# Editing a minibinder against an EthD domain-containing protein

The target is an EthD domain-containing protein from Chaetothyriales.

Target sequence: MGLDKSPKNPTFEMLSEKAGGNRQPYYKIMFFLNKKPDISDEDFHKHWEMVHADLTVATKAFRDVSILRYVQYHQTTEIKTEASSLGLTCLPYDGCTEMYVKDLNDWKSFTDSPEFKSVLASDSRRFIGQASVMVGYESVIYGDAIPSLGGKDGVSRSDL

Starting binder, 66 residues: MKKKLTPTEKAERDLVRLARYYRVLGIERYAQLSDEAIDEYLDRDDADDDTDEEILAYADYLIANQ

The predicted pose of the binder on its target:
């Protein structure tokens, strides 16, 4: 057992400047959402997860483009209350849609489609009040990558 | 006999009606409807009383006539 293993700077070679980071091979688009003021928190999250989600992935437009991963991040009032009790100040959004694309033009093609405009934009206007966007890449520091997207793991728990 | 809904009550009713409407129609029919046709369904006095078959028949009528 290597008990006296004091790593030189840095502690983890894969996080060193020479390693050049662990940027994953895709963009992540994040749409931060607020519900329409006229609907309840419960109805917003239910419609989004149970109706809008299915509607989105069922469209031919979605099937025809290369959206690699679609995730809904739900920040309910109940979760914000729990987080606040632990001293966290939550952002004032009801949730976030996360879209993973290899190329931002794949997202553009999806939103330009007639089906997006006639079906998904229409449904969105019925329960979403406002959306703000952030676009970036993921650098995986600790934990597993998404192997099907060509990602590379960060530091594993066995390396700690 | 029924009272007018507040904007909040209408918005919530519409989401419930939309969920059933999409479930009954499926994507192929739903994608053919305009916003105006969907709103026409949502505003029907008897929408909640319709059977699935009546919903399908009315959707086919709207698709054919829009």
């Amino acid at each position: 057992m290597g008990l006296d293993k004091s790593p030189k700077n840095p502690t983890f070679e894969m996080l060193s400047e020479k390693a050049g980071g662990n940027r994953q091979p895709y963009y992540k688009i994040m749409f931060f959402l607020n519900k329409k003021p006229d609907i309840s928190d419960e109805d917003f999250h239910k419609h989004w997860e149970m109706v809008h989600a299915d509607l989105t992935v069922a469209t031919k437009a979605f099937r025809d483009v290369s959206i690699l991963r679609y995730v809904q991040y739900h920040q309910t009032t109940e979760i914000k209350t729990e987080a606040s009790s632990l001293g966290l100040t939550c952002l004032p959004y009801d949730g976030c849609t996360e879209m993973y694309v290899k190329d931002l033009n794949d997202w553009k093609s999806f939103t330009d489609s007639p089906e997006f405009k006639s079906v998904l934009a229409s449904d969105s206007r019925r329960f979403i009040g406002q959306a703000s966007v952030m676009v970036g890449y993921e650098s995986v520091i600790y934990g597993d990558a998404i192997p099907s997207l060509g990602g590379k793991d960060g530091v594993s728990r066995s390396d700690l | 006999m029924k009272k007018k809904l507040t904007p909040t009550e209408k918005a919530e009713r519409d989401l419930v009606r939309l969920a059933r409407y999409y479930r009954v129609l499926g994507i192929e029919r739903y994608a053919q409807l305009s916003d105006e046709a969907i709103d026409e369904y949502l505003d029907r006095d008897d929408a909640d009383d319709d059977t699935d078959e009546e919903i399908l028949a009315y959707a086919d009528y709207l698709i054919a006539n829009q």

All structures and outcomes here come from computational prediction, and none has been tested in the lab.

## Candidate 1: E12S

With E12S in its first helix, the binder is predicted to bind more tightly. The original glutamate hydrogen-bonds to the backbone of target S40, but it also puts a negative charge near target D43. Serine gives up the backbone bond and hydrogen-bonds to D43 itself, while binder P7 settles against target D38. The gain probably comes from turning a repulsion into a favorable polar contact. E12S is carried forward.

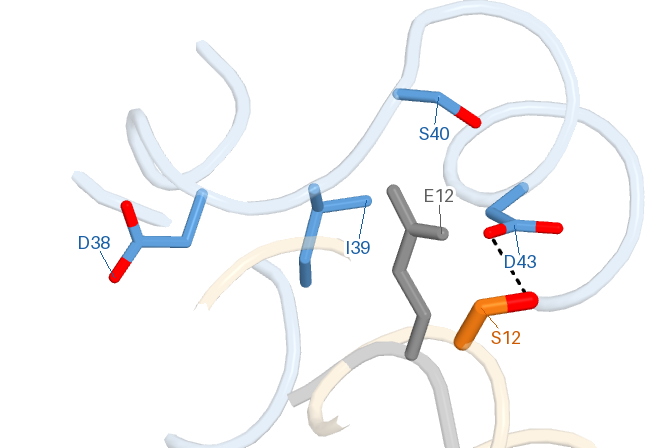
E12S beside target D38, I39, S40 and D43, with the old side chain in gray, the new one in orange and target residues in blue. Throughout, dashed lines are the polar contacts of just the one model drawn; the text counts only contacts that most of the models share.

## Candidate 2: S12M

Changing the new serine to methionine gives a design predicted to bind far more weakly than the best design so far. Methionine has no hydroxyl to offer target D43 and only grazes it. Binder P7 also leaves target D38, though binder L15 picks up target F127. Removing the negative charge is apparently not enough, and a small hydrogen-bond donor seems to suit this spot. S12 stays.

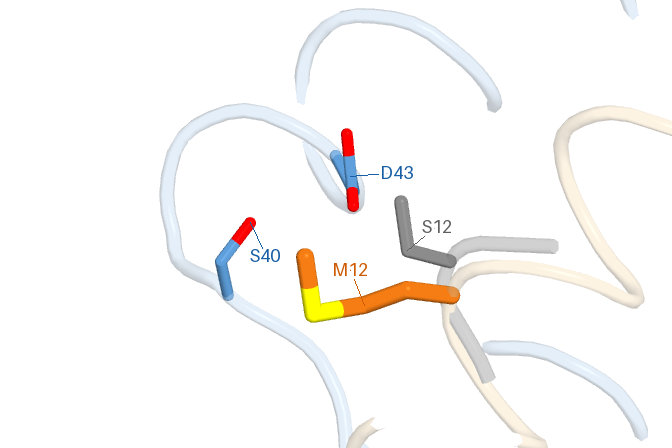
S12M with target S40 and D43.

## Candidate 3: A19G, D50M, Y61W

Together, A19G, D50M and Y61W are predicted to make the binder bind more tightly. Position 19, in the first helix, only brushes target V51 as either alanine or glycine. Positions 50, in a loop, and 61, in the fourth helix, make no lasting target contact before or after. The contacts do not explain the gain, and no one edit can be credited. All three are kept.

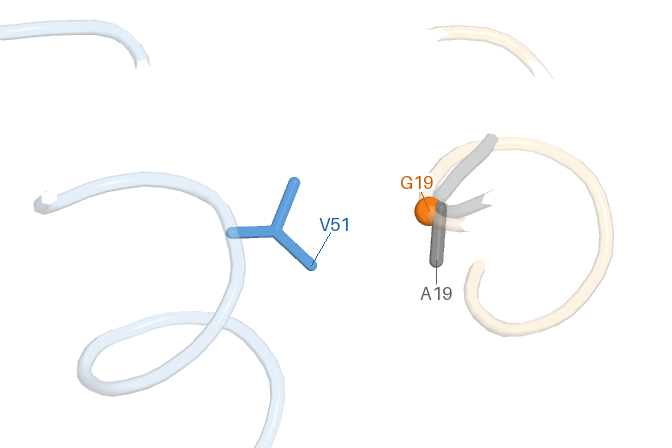
A19G with target V51.

## Candidate 4: L15R

L15R, in the first helix, is predicted to bind much more weakly. Leucine lies against target I39, D43, H47 and F127, a patch with plenty of nonpolar surface. With arginine, the complex has no reliable predicted arrangement, so there are no new contacts to interpret. A long, charged side chain is plausibly hard to accommodate here. Leucine is retained.

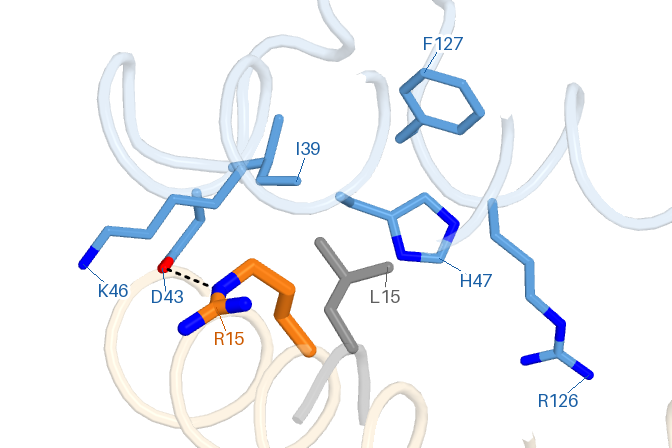
L15R with target I39, D43, K46, H47, R126 and F127.

## Candidate 5: Y30I

The second-helix edit Y30I yields a binder predicted to bind more tightly. Tyrosine rests on target L55 and V119, whereas the smaller isoleucine keeps only V119.

Other binder residues change partners too. Y22 leaves target D54, packs against target V51 and hydrogen-bonds to target D123, and L18 moves from target H47 to R126. Removing the bulky ring may let the first helix seat better, which would explain how a residue with less contact of its own can help. Y30I joins the best design so far.

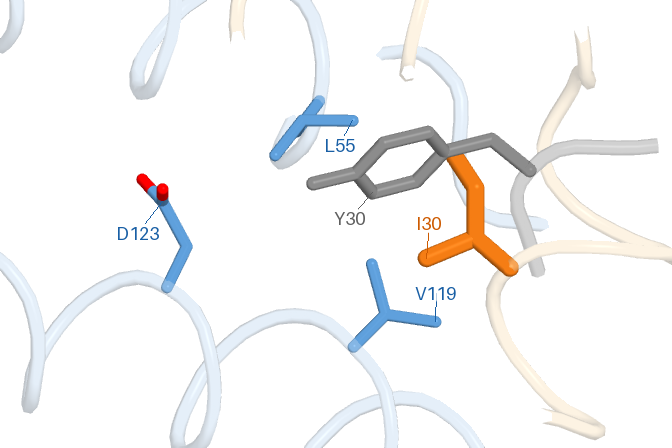
Y30I with target L55, V119 and D123.

## Candidate 6: I27A, A31S, I38V

The combination of I27A, A31S and I38V is predicted to bind more weakly. Binder I27, in the second helix, spans target A58, T59, E115 and V119, while alanine just reaches the last two. Serine at 31 stays as lightly engaged with target S118 and V119 as alanine, and valine at 38, in the third helix, gains packing on target R126. Losing the broad isoleucine contact is the likeliest cause, although these edits are not tested separately. None is kept.

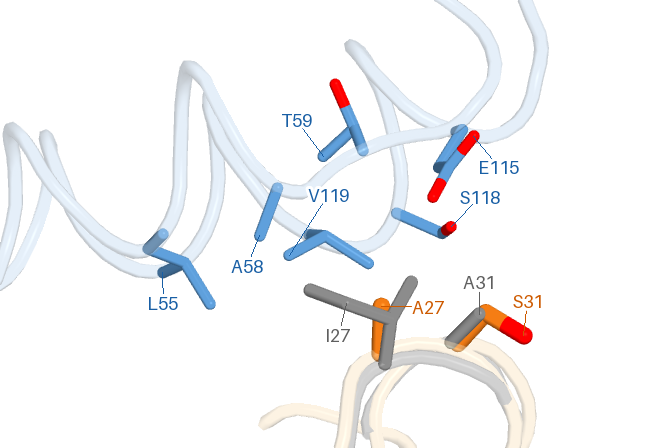
I27A and A31S with target L55, A58, T59, E115, S118 and V119.

## Candidate 7: Y22Q

Y22Q, in the first helix, is predicted to bind more weakly. Tyrosine does two jobs: it packs against target V51, L55 and D123, and it hydrogen-bonds to D123. Glutamine preserves that bond but packs only against L55. Elsewhere, binder L15 gains target F127 and binder P7 loses target D38. The hydrogen bond seems insufficient without the ring's broad surface, and Y22 stays.

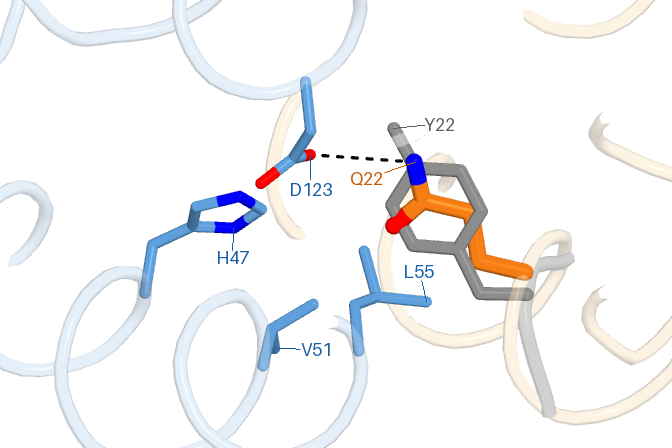
Y22Q with target H47, V51, L55 and D123.

## Candidate 8: L15R

L15R, now made in the design carrying I30, is again predicted to bind far more weakly. This time the contacts can be read. Arginine forms a salt bridge with target D43 and lies against H47 and K46, but it loses target I39 and sits near the positive charge of K46.

Although binder A11 gains packing on target I39, three other contacts disappear: binder T8 to the backbone of target D38, binder S12 to target D43, and binder L18 to target R126. One new salt bridge appears to be poor compensation for disturbing so much of the helix. The edit is dropped.

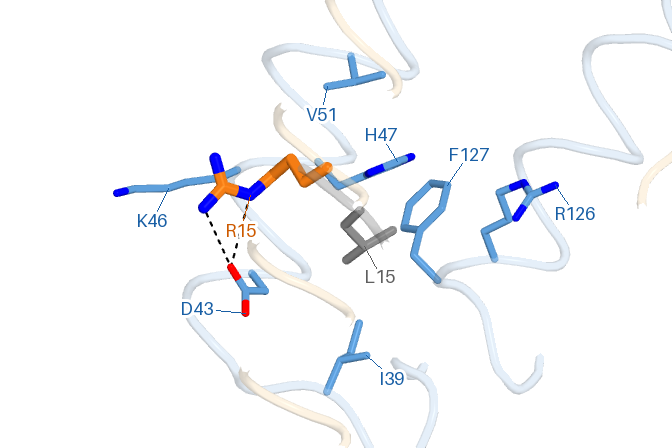
L15R with target I39, D43, K46, H47, V51, R126 and F127.

## Candidate 9: A11M

A11M leaves predicted binding about the same. Alanine, early in the first helix, makes only glancing contact with the target loop at D38 and I39. Methionine reaches far enough to pack against I39, while binder L15 loses its contact with target D43. The extra reach brings no net benefit, so A11 remains.

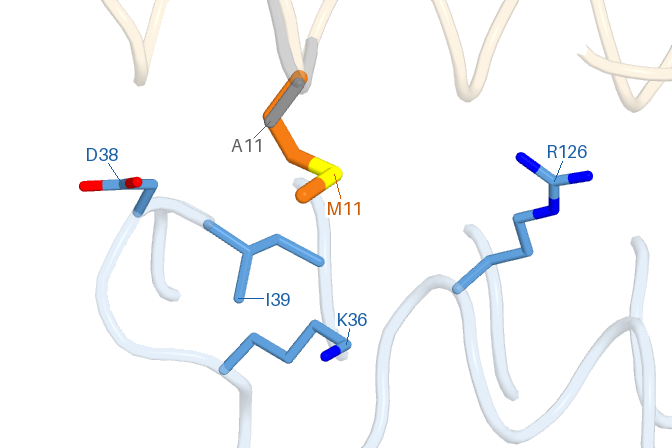
A11M with target K36, D38, I39 and R126.

## Candidate 10: P7H, I27G, A31Q

A binder carrying P7H, I27G and A31Q is predicted to bind much more weakly. Histidine at 7 loosens the contact that proline makes with target D38. Glycine at 27 gives up the packing on target A58, T59, E115 and V119, leaving only a slight touch on V119, which glutamine at 31 now packs against. As in candidate 6, shrinking I27 accompanies a loss, though the other edits may share the blame. All three are discarded.

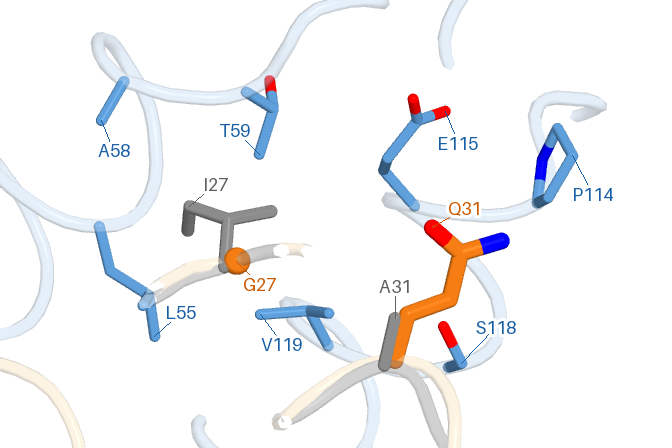
I27G and A31Q with target L55, A58, T59, P114, E115, S118 and V119.

## Candidate 11: A11G, D35L, I38L

With A11G, D35L and I38L, the design is predicted to bind far more weakly. Positions 11 and 38 have only marginal target contact either way, and binder L15 gains target F127. The big change is at binder D35, in the third helix. Aspartate hydrogen-bonds to target S122, forms a salt bridge with R125 and has a backbone hydrogen bond involving R126, whereas leucine merely rests on S122.

Stripping an acid from this arginine-rich patch is the most plausible cause, but glycine at 11 could also destabilize the first helix. The set is rejected.

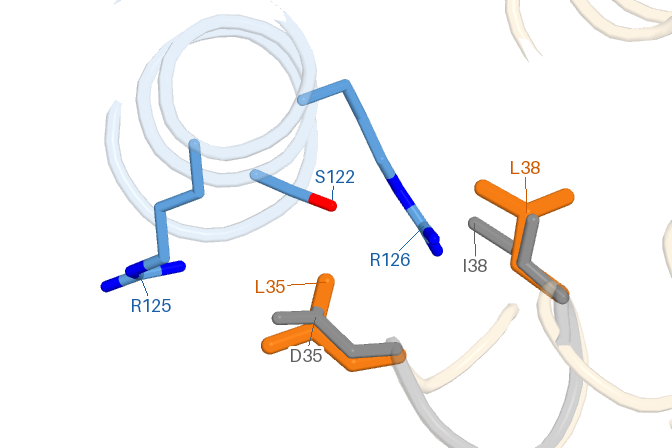
D35L and I38L with target S122, R125 and R126.

## Candidate 12: A11I

For A11I, predicted binding is essentially unchanged. The branched side chain packs against both target D38 and I39, which alanine only skims. That added contact may count for little because it lies toward the edge of the interface. Alanine stays.

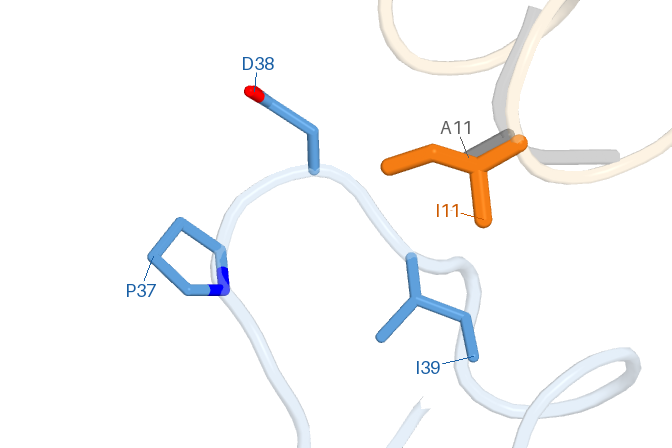
A11I with target P37, D38 and I39.

## Candidate 13: A11L

A11L is predicted to bind about as tightly as the best design so far. Leucine also packs against target D38 and I39, and binder L15 loses target D43, as it does with methionine at 11. Three larger hydrophobic residues have now added contact without a predicted gain, so the position looks tolerant but unrewarding. The edit is not adopted.

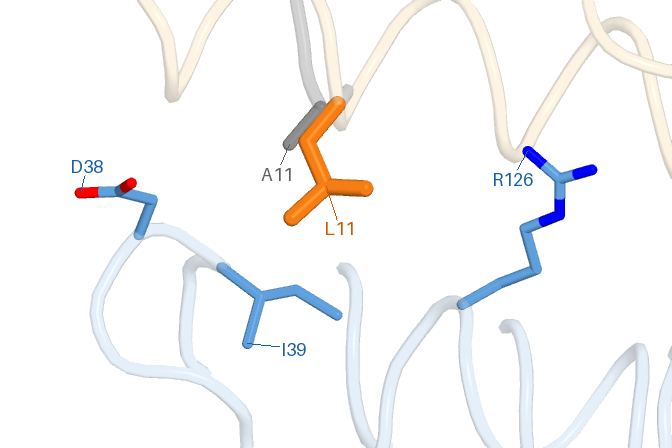
A11L with target D38, I39 and R126.

## Candidate 14: Y22F

Removing the tyrosine hydroxyl through Y22F gives a binder predicted to bind more weakly. Phenylalanine still packs against target L55 and D123, but the hydrogen bond to D123 and the contact with V51 are gone. New packing of binder L15 on target F127 and binder I38 on target R126 does not make up for it. Read alongside Y22Q, this suggests the site wants both the ring and the hydrogen-bond donor. Tyrosine is kept.

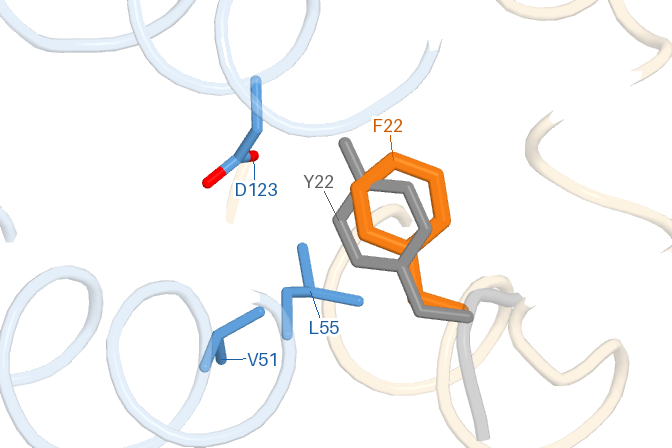
Y22F with target V51, L55 and D123.

## Candidate 15: L15Y

L15Y is predicted to bind more weakly. Tyrosine keeps target I39 and H47, loses D43, adds R126 and F127, and hydrogen-bonds to the backbone of R126. Binder L18 and I38 also gain packing, on target H47 and R126 respectively. These richer contacts do not account for the loss. Since arginine fails here as well, the site may prefer a compact, nonpolar side chain. L15 stays.

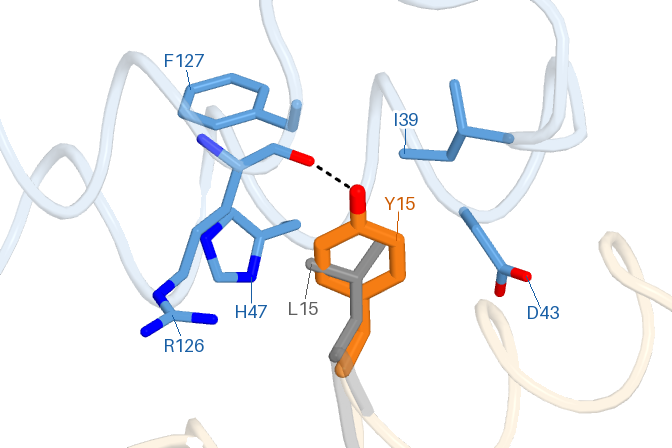
L15Y with target I39, D43, H47, R126 and F127.

## Candidate 16: A31G

A31G makes no appreciable difference to predicted binding. Alanine, in the second helix, hardly meets target S118 and V119, and with glycine a backbone hydrogen bond to S118 appears. Any benefit may be offset by glycine's lower helix propensity. The best design so far keeps alanine.

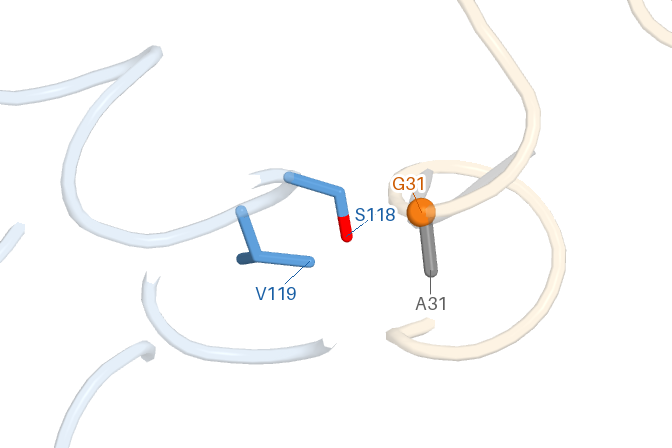
A31G with target S118 and V119.

## Candidate 17: A31W

With A31W, the binder is predicted to bind more weakly. Tryptophan trades alanine's light contact with target S118 and V119 for packing on P114 and E115. Given that glycine is tolerated, the large ring may be awkward where these helices approach each other. It is not carried forward.

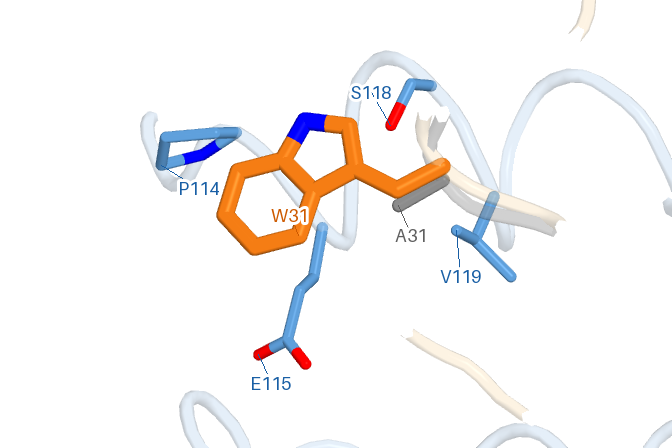
A31W with target P114, E115, S118 and V119.

## Candidate 18: A11E, Y22K, I27T

Combining A11E, Y22K and I27T produces a design predicted to bind far more weakly. No dependable arrangement of the complex emerges, so only the old contacts offer clues. The edits remove the ring that lies on target V51, L55 and D123, put a smaller polar residue at the site formed by target A58, T59, E115 and V119, and introduce an acid near target D38. Any of these could hurt, and none is kept.

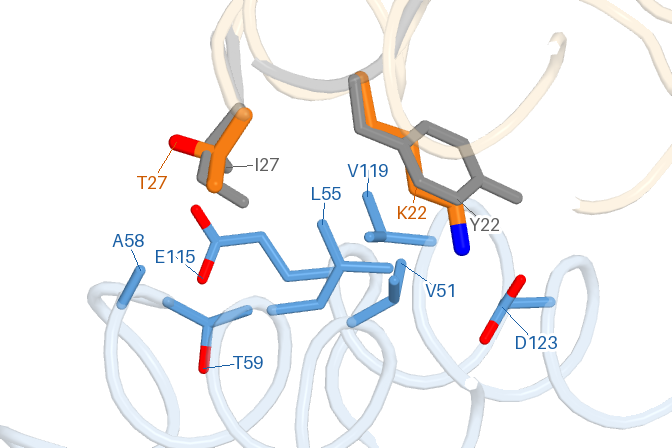
I27T and Y22K, overlaid on the earlier design's pose, with target V51, L55, A58, T59, E115, V119 and D123.

## Candidate 19: Y22K

On its own, Y22K is predicted to bind more weakly. Lysine forms a salt bridge with target D123 and still lies against L55, but it loses tyrosine's packing on V51 and D123. As with glutamine, a polar link to D123 does not seem to replace the ring. The loss is smaller than in candidate 18, suggesting that A11E, I27T or both contribute there. Y22 is retained.

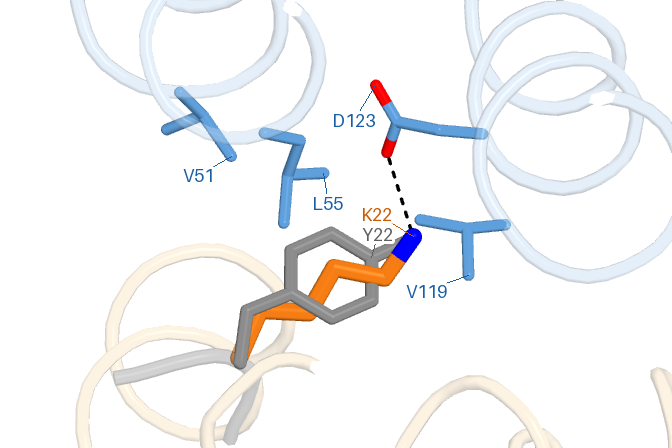
Y22K with target V51, L55, V119 and D123.

## The best design and what the target wants

The best design overall is candidate 5, which carries E12S, A19G, Y30I, D50M and Y61W. It is predicted to bind far more tightly than the starting binder, and its interface is modelled with confidence.

Final sequence: MKKKLTPTEKASRDLVRLGRYYRVLGIERIAQLSDEAIDEYLDRDDADDMTDEEILAYADWLIANQ

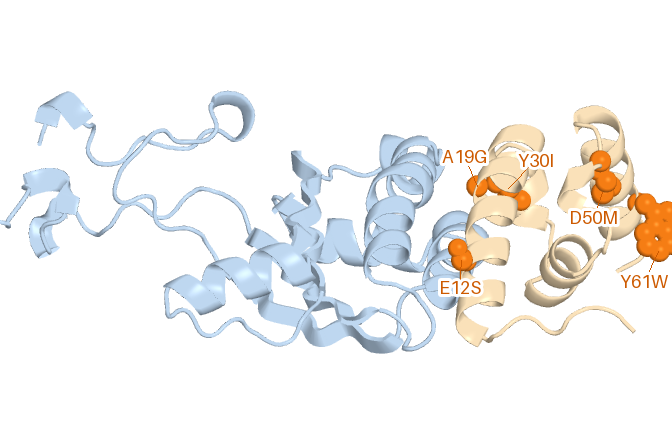
The whole final complex, with the target in pale blue, the binder in pale orange and side chains that differ from the start as orange spheres.

Along the binder's first helix, the predictions favor a small hydrogen-bond donor at 12 facing target D43, leucine at 15 against target I39, D43 and H47, and tyrosine at 22 to cover target V51 and L55 while bonding to D123. Binder P7 and T8 meet target D38, and binder L18 rests on target R126.

In the second helix, they favor isoleucine over tyrosine at 30, next to target V119, and a small residue at 31. They also point to keeping I27 across target A58, T59, E115 and V119. In the third helix, binder D35 and D39 supply negative charge for target R125 and R126. The evidence for I27 and D35 comes from combined edits, and binder D39 is never varied.

The predictions argue against glutamate or methionine at 12, arginine or tyrosine at 15, losing either the ring or the hydroxyl at 22, and tryptophan at 31. Larger hydrophobic residues at 11 add nothing. On this target, they favor side chains that fit the local shape and charge, and an extra contact or salt bridge seldom makes up for losing that fit.